Antibody variants against a GreA/GreB family elongation factor

A tryptophan at the end of a glycine-rich loop marked the site on the target, a GreA/GreB family elongation factor from Myxococcia. The site also took in acidic strands and hydrophobic side chains near the N-terminus.

Target: MDVKSHFIEELKQVYRDRIASAGRAESEAAAEADQVHADARQREDAKSAAMLGRLESGHRRRRRQAVAEMESLLEFAEKGLRRFAAADRVDLGALVDVRIEDDGGEEERTLFFLPVGAGAELAGPGGDGWVQVVTPRSPVGKALLRARAGDSFEIVIDGRDREWTVVDVG

Starting antibody Fv: VH: QVQLQQSRAELARPGASVKMSCKASGYIFTRYGIQWVKQRPGQALEWIGYIPVDIGEAKNNQKFKDKATLTADKSSSTAYMQLSSLTSDDSAVYYCARGNFFRSYWGQGTTLTVSS VL: DIVLTQSPAILSVTPGDSVSLSCRASQSVESFLHWYQQRSHESPRLLITYASNRASGIPSRFSGNGSGTDFTLNINSVETEDFGMYFCQQTNPELTTFGGGTKLEIK

Co-folded model of the target and the binder:
């Protein structure tokens, strides 16, 4: 197992946990709605059951989306994870070191550029380091796509303008 | 710029304890664990243990299980190692280190001398 | 514990020579094997990560290969700045160990 395969397994576990959690929430909302319907004698009880039905549908949508994203992850991983040279442009499967700067200072982050899993934080082997998953659809992901080490760009997140510099690609 | 600044050299007597520090800057402290490494003069590197900083427990080389205690303070971005029941075998340079998948960052080392 | 055995213990060479340093693990560490250089009185410096990836800023004369139990660090055309100690490190499983080191010295 190499380090990228380790992160893919960590992300699979994130998705398994999301699927299980949404599935439990869906089942709980359904059971509560059935109880309200069984006891309903007034219009107010029917409104409560309708609200619970909408909660059930929301949880089902989240579960189904998590399943679809997990399937996309598996399809991506089946193709094999590309090795990147330091001079290569960022693309799906790259690990990317970035420096983020503003008037308050600077920080380093390591990103894993993947088709799904945006915002997930994955622990490295033996807990040595964390990566944040970024997808092409986010503001950071759009800026990173095709970037090379040395490239800089400004991104505004939550009203805060910060300069991101690509330090390493691998 | 990622930097690990270690505390200054220590001189201690046998049986005492010392607590060394490793102050991190230039990155999000809770995103990386801190490794501790021992090196006696002219000898190989010896892994002491690892502290994950955010959540989880320190993991020590079994050889150091009762010798070294690893802690971290998130508010000051500082990792600590306490060595107890010192003997002359504990005289060494001690490093803290952090890695990612492209680089490693090492402190400058803290020299401990244990003498009677 | 996983034992890393480095050989040779001492390698005496003339600048310009090409050399290979060996690290053998007592059981498979997959590709979770790293190489460090340590010059006299300095902190260790990462050369190779995950068996074969050069660390940032490391000259191309350094390369690594291997997987499982047998790993090699290659230095093509040794330069005077390359003399010093070389250590391998494994991080698989979760706990890490270092090899005993190879001293690269001028002949």
């Amino acid at each position: 197992m190499d380090v990228k395969s380790h992160f893919i397994e960590e992300l699979k576990q994130v998705y398994r946990d999301r699927i299980a959690s949404a599935g439990r929430a869906e089942s709980e909302a359904a059971a509560e709605a059935d109880q309200v319907h069984a006891d309903a004698r007034q219009r107010e009880d029917a409104k409560s059951a309708a609200m619970l039905g909408r909660l059930e549908s929301g949880h089902r949508r989240r579960r189904r989306q998590a399943v679809a994203e997990m399937e996309s992850l598996l399809e991506f991983a089946e193709k094999g994870l590309r090795r990147f040279a330091a001079a290569d442009r960022v693309d799906l499967g790259a690990l990317v070191d970035v420096r983020i700067e503003d008037d308050g200072g600077e920080e380093e982050r390591t990103l894993f550029f993947l088709p799904v899993g945006a915002g997930a934080e994955l622990a490295g082997p033996g807990g040595d380091g964390w990566v944040q998953v970024v997808t092409p659809r986010s503001p950071v992901g759009k800026a990173l796509l095709r970037a090379r080490a040395g490239d800089s760009f400004e991104i505004v997140i939550d009203g805060r303008d910060r300069e991101w510099t690509v330090v390493d690609v691998g | 710029q990622v930097q690990l600044q270690q505390s200054r050299a220590e001189l201690a007597r046998p049986g005492a304890s010392v607590k060394m520090s490793c102050k991190a800057s230039g990155y999000i402290f809770t995103r990386y664990g801190i490794q501790w490494v021992k090196q006696r003069p002219g000898q190989a590197l010896e892994w002491i243990g690892y502290i994950p900083v955010d959540i989880g427990e320190a993991k020590n080389n079994q050889k150091f299980k009762d010798k070294a205690t690893l802690t971290a303070d998130k508010s000051s971005s500082t990792a600590y190692m306490q060595l107890s029941s010192l003997t002359s075998d504990d005289s060494a340079v001690y490093y803290c280190a952090r890695g990612n998948f492209f680089r490693s960052y090492w402190g400058q080392g803290t020299t401990l001398t244990v003498s009677s | 514990d996983i034992v890393l055995t480095q050989s040779p213990a001492i390698l005496s060479v003339t600048p310009g020579d090409s050399v290979s340093l060996s690290c053998r693990a007592s059981q498979s560490v997959e590709s979770f094997l790293h190489w460090y250089q340590q010059r006299s009185h300095e902190s260790p410096r990462l050369l190779i990560t995950y068996a074969s990836n050069r660390a940032s800023g490391i000259p191309s004369r350094f390369s690594g290969n291997g997987s499982g139990t047998d790993f090699t660090l290659n230095i093509n055309s040794v330069e005077t700045e390359d003399f010093g100690m070389y250590f391998c490190q494994q991080t698989n499983p979760e706990l890490t160990t270092f090899g005993g080191g190879t001293k690269l010295e001028i002949k």

All structures and binding outcomes here were computational predictions, and none was measured. Numbering is sequential along each chain. Binder residues carry VH or VL, and residues without a prefix belong to the target. Each variant was built on the working design, the best so far, and compared with it.

Variant 1 combined VH R31N, VH D54R and VL S31E, and its predicted binding placed it above the starting design. VH R31 had paired with E121 and rested on W130, but lay near the positive R109. VH R54 in CDR-H2 took over both contacts, while VH N31 made a backbone hydrogen bond with W130. Moving the arginine plausibly kept the attraction and shed the repulsion. VL E31 added a salt bridge to R83, although it sat near the acidic D2. All three mutations were carried forward.

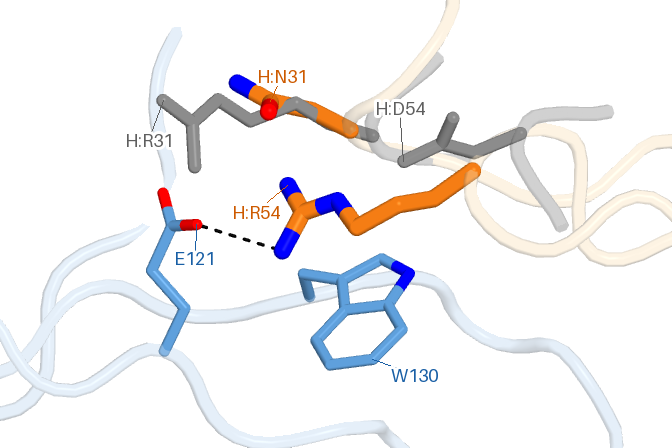
VH R31N and VH D54R beside E121 and W130, with old side chains gray, new ones orange and target residues blue. In every panel, a dashed line is a polar contact in that particular model; the text goes by what most predictions agree on, which may be fewer bonds.

Variant 2 was logged as VH I28W with VL S56Y, and predicted affinity worsened. The CDR-H1 tryptophan added a hydrogen bond to E107 and reached R109, but the CDR-L2 tyrosine gave up the serine's hydrogen bond to D168. That loss may have outweighed the extra contact.

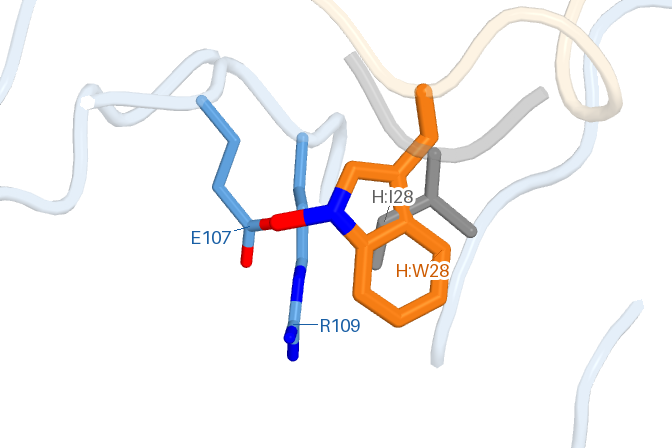
VH I28W with target E107 and R109.

Variant 3, with VH I28F, VH G33K and VH Y105R, was expected to leave the antibody far less able to bind. Locally each mutation added something: VH F28 reached R109, VH K33 hydrogen-bonded to the G126 backbone, and VH R105 paired with E108. Elsewhere VH N100 lost its bond to D97 and VH F101 left G170. CDR-H3 may have been disturbed, but the contacts did not explain so large a drop.

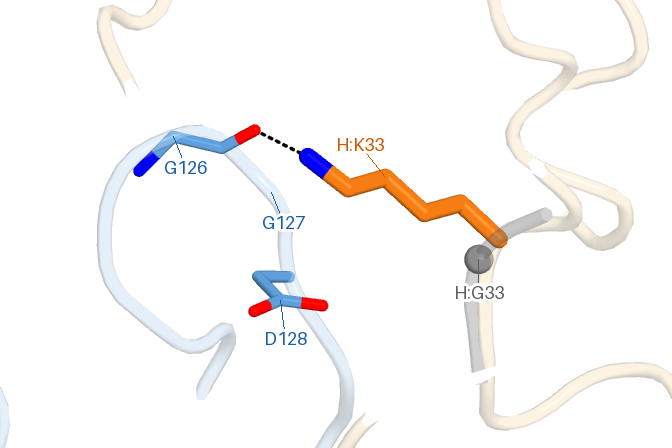
VH G33K with target G126, G127 and D128.

Modelling put variant 4, VH N100G with VL T91V, above the working design. The glycine gave up the asparagine's hydrogen bonds to D97 and T110, and the valine, like the threonine before it, only grazed the target loop. The neighbouring VH F101, however, traded L95 and G170 for F7, T110 and G124. Removing a side chain may have let this ring settle more favourably, though neither mutation was tested alone. Both entered the working design.

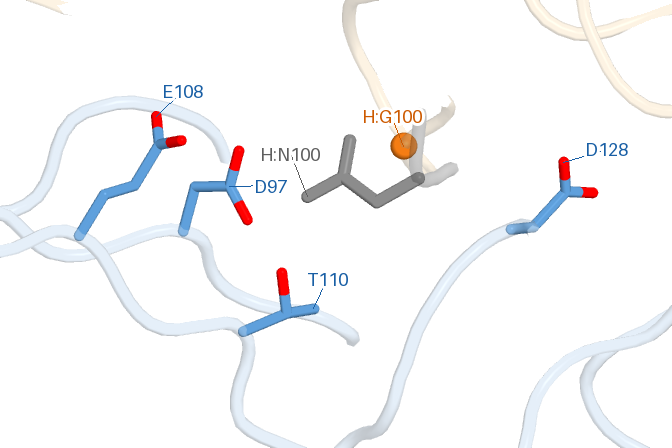
VH N100G with target D97, E108, T110 and D128.

Variant 5 introduced VH F101I and VL E30D, and predicted affinity was about maintained. Isoleucine kept F7 and T110 but lost the phenylalanine's reach to G124, D128, G129 and V131. VL D30 gained a hydrogen bond to the M1 backbone and VH Y105 gained one to E108, which may have compensated. The working design stayed unchanged.

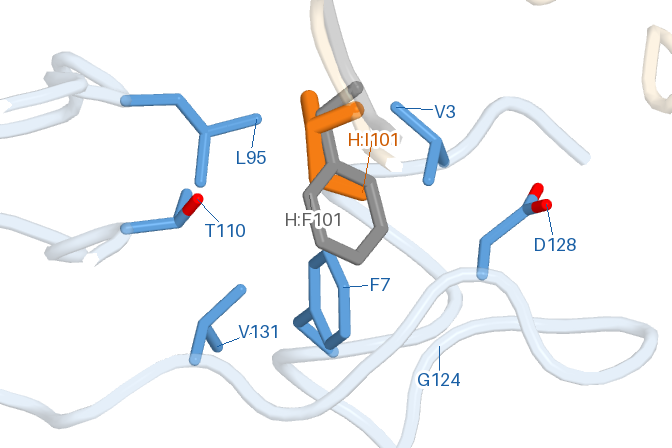
VH F101I among target residues including F7, T110, G124 and V131.

Variant 6, carrying VH R98K and VH F101L, was predicted to bind less well. Lysine kept the positive charge but not the salt bridge to E108, perhaps because it lacks arginine's reach and broad hydrogen-bonding tip. Leucine touched F7, L95 and T110 but let go of the glycine-rich loop and V131. Either CDR-H3 change could have been responsible.

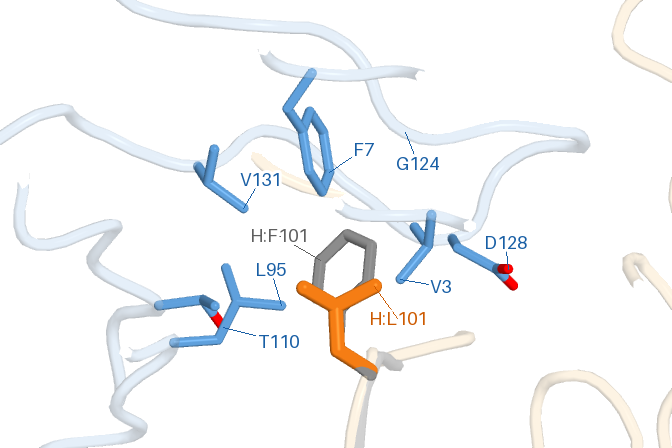
VH F101L among target residues including F7, L95 and T110.

For variant 7, VH R54L with VH F101L, computed binding fell below that of the working design. VH L54 made no lasting contact where the arginine had held E121 and W130, and VH L101 again lost the loop. Since VH F101L always came with the loss of an arginine, its own cost remained uncertain.

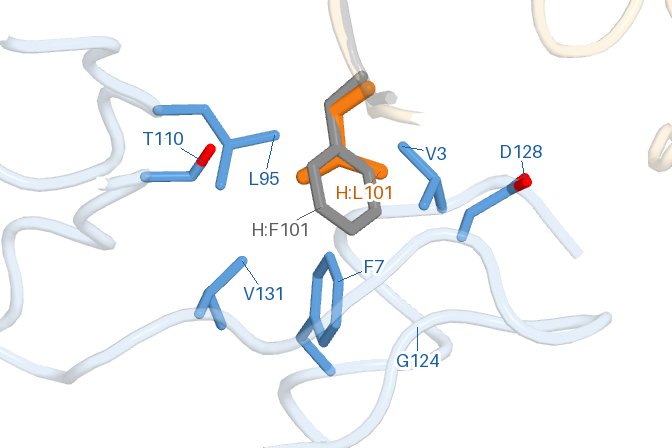
VH F101L with target residues including G124, D128 and V131.

Variant 8 was logged as VH I28V, VH R54K and VL Y50L, and predicted affinity worsened sharply. The valine still met E107, and the lysine preserved the contacts with E121 and W130. The clearest loss was in CDR-L2, where VL Y50 had lain against V3 and P125 and hydrogen-bonded to D128. Leucine, with neither ring nor hydroxyl, kept none of this, making it the likeliest cause.

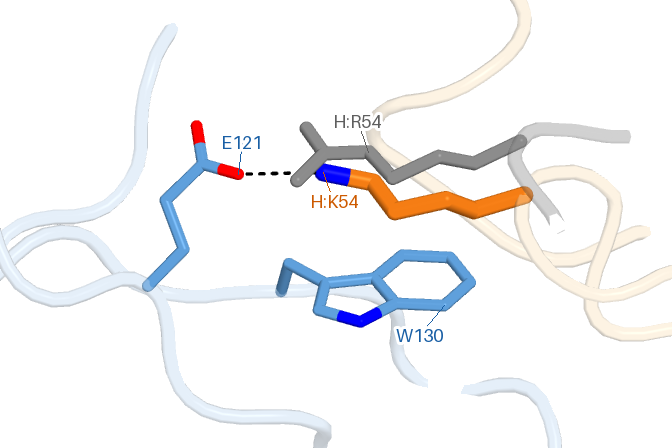
VH R54K with target E121 and W130.

With VH G100N and VL F32R, variant 9 was expected to be a weaker binder. The restored asparagine regained its bonds to D97 and T110, while VH F101 and VL H34 lost contact with D128. In CDR-L1, VL F32 had covered M1, D2, H6 and P125, whereas arginine only brushed M1. The recovered hydrogen bonds apparently could not make up for these losses.

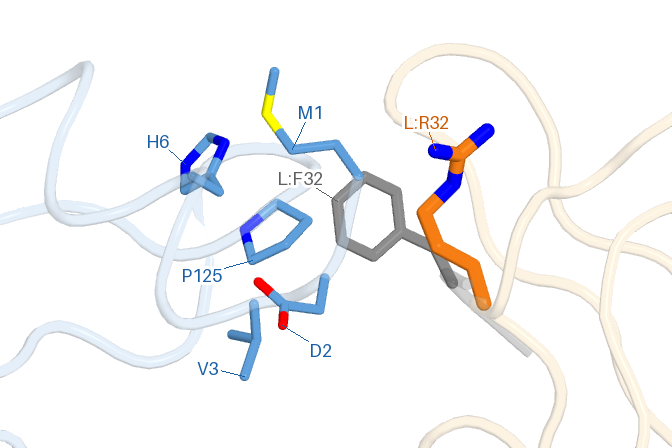
VL F32R with target M1, D2, V3, H6 and P125.

The prediction for variant 10, VH G99W with VL E31K, placed it below the working design. The tryptophan found no stable partner, and VH Y50 came away from G126 and G127, as did VH F101 from G124. Added bulk in CDR-H3 may have spoiled the fit around the loop. The lysine removed a like-charge pairing with D2 but formed no salt bridge there.

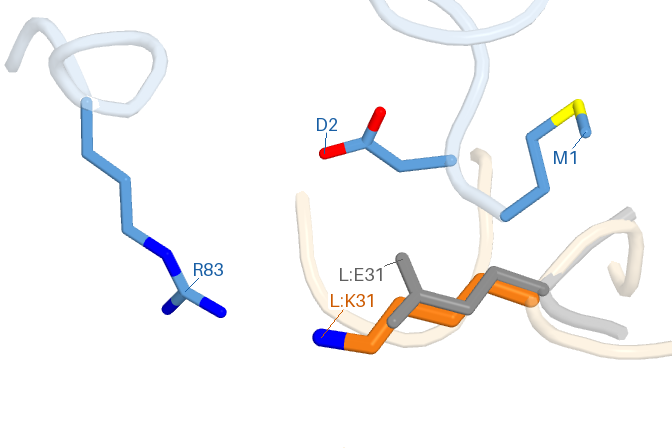
VL E31K with target M1, D2 and R83.

Variant 11 brought together VH R98P, VH R103S and VL Y50H, and predicted affinity dropped steeply. No reliable binding arrangement emerged, so the new contacts could not be read. The mutations removed the arginines that had paired with E108 and D168, along with the tyrosine bonded to D128. Proline might also have distorted the base of CDR-H3.

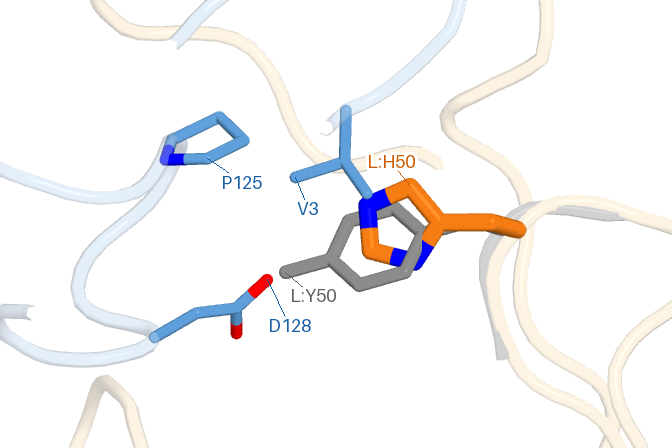
VL Y50H laid onto the earlier design's pose, with target V3, P125 and D128.

Variant 12, comprising VH T30S, VH F101D and VL V91E, was modelled as much less able to bind. The antibody adopted a different pose, with VH S30 bonded to the E108 backbone and VL E91 lacking any steady contact. VH D101 met G126 and abandoned the phenylalanine's place among F7, T110 and V131. Acidic groups probably suited neither that hydrophobic patch nor the nearby D128.

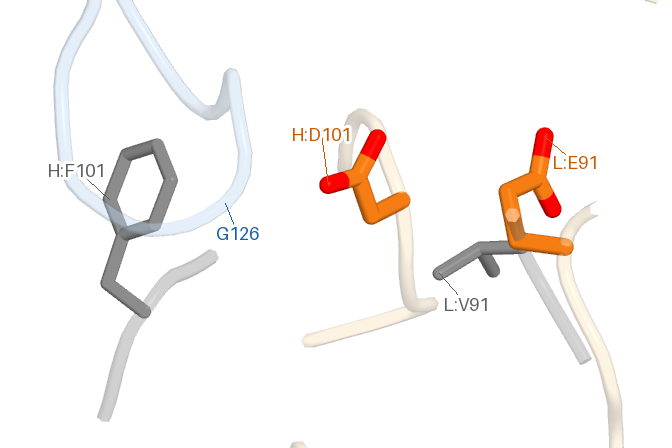
VH F101D and VL V91E with target G126, the old binder laid onto the new pose.

Variant 13 paired VH R54S with VL E31D and ranked below the working design in predicted binding. Serine lost the E121 salt bridge and scarcely reached W130. The aspartate sat against D2 much as the glutamate had, although VL N53 lost its bond to R83. The missing arginine seemed the more likely explanation.

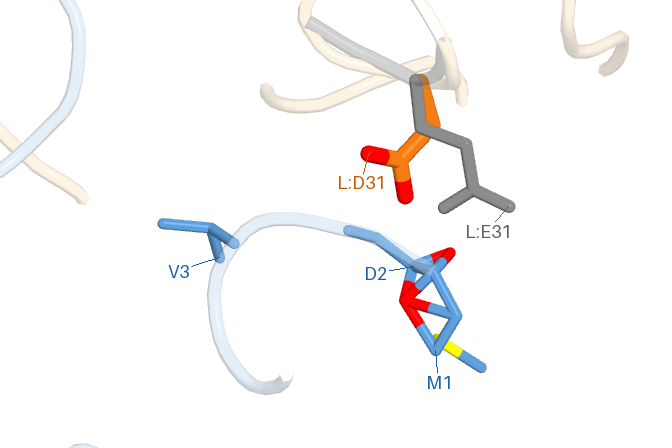
VL E31D with target M1, D2 and V3.

Variant 14 was logged as VH R54E with VL F32Y, and predicted affinity declined. Glutamate held neither E121 nor W130, as might be expected after reversing the charge opposite an acid. Tyrosine retained H6 and P125 but lost M1 and D2, so both mutations may have contributed.

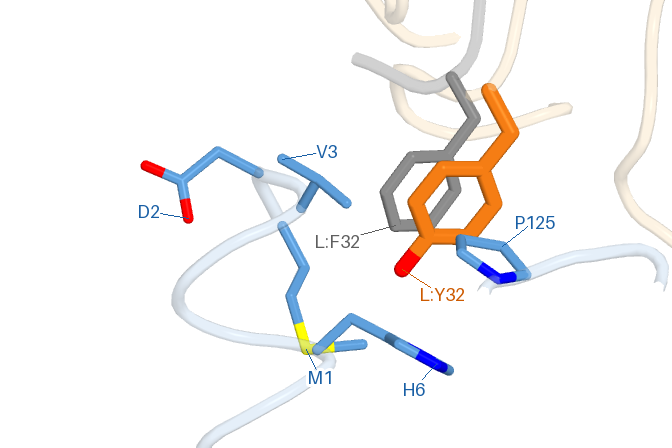
VL F32Y with target M1, D2, V3, H6 and P125.

The best design overall was variant 4, which carried VH R31N, VH D54R, VH N100G, VL S31E and VL T91V. It was predicted to bind better than the starting antibody, and its interface was modelled with confidence.

Final design: VH: QVQLQQSRAELARPGASVKMSCKASGYIFTNYGIQWVKQRPGQALEWIGYIPVRIGEAKNNQKFKDKATLTADKSSSTAYMQLSSLTSDDSAVYYCARGGFFRSYWGQGTTLTVSS VL: DIVLTQSPAILSVTPGDSVSLSCRASQSVEEFLHWYQQRSHESPRLLITYASNRASGIPSRFSGNGSGTDFTLNINSVETEDFGMYFCQQVNPELTTFGGGTKLEIK

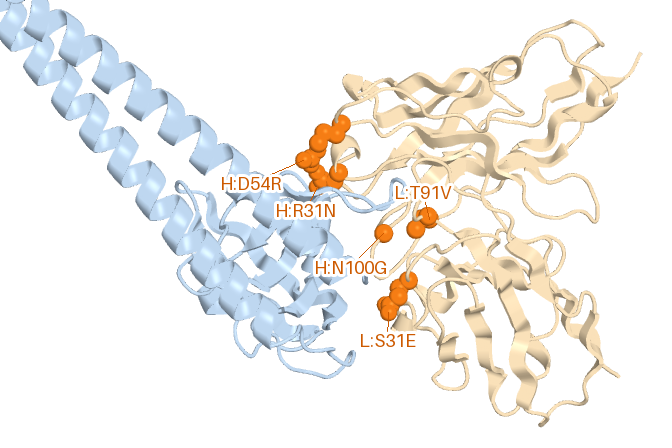
The whole final complex, with the target pale blue, the binder pale orange and side chains that differ from the start as orange spheres.

The predictions favored a binder that met this target with aromatic rings and well-placed arginines. VH F101 spanned F7, T110, V131 and the glycine-rich loop, while VH F102, never varied, covered L95 to D97 and D168 to G170. VL F32 and VL Y50 lay against the N-terminal region and P125, with the tyrosine also bonding to D128. VH R54, VH R98 and VH R103 paired with E121, E108 and D168 respectively, the first also resting on W130. Lysine kept the salt bridge at VH 54 but not at VH 98.

Because mutations always came in groups, the preferences at single positions remained inferences. The predictions favored keeping glycine at VH 33, VH 99 and VH 100, and a large hydrophobic side chain at VH 101, where isoleucine was tolerated alongside VL E30D. They argued against removing the arginines, replacing the VL rings, putting acids at VH 101 and VL 91, or adding polar contacts at the expense of aromatic packing.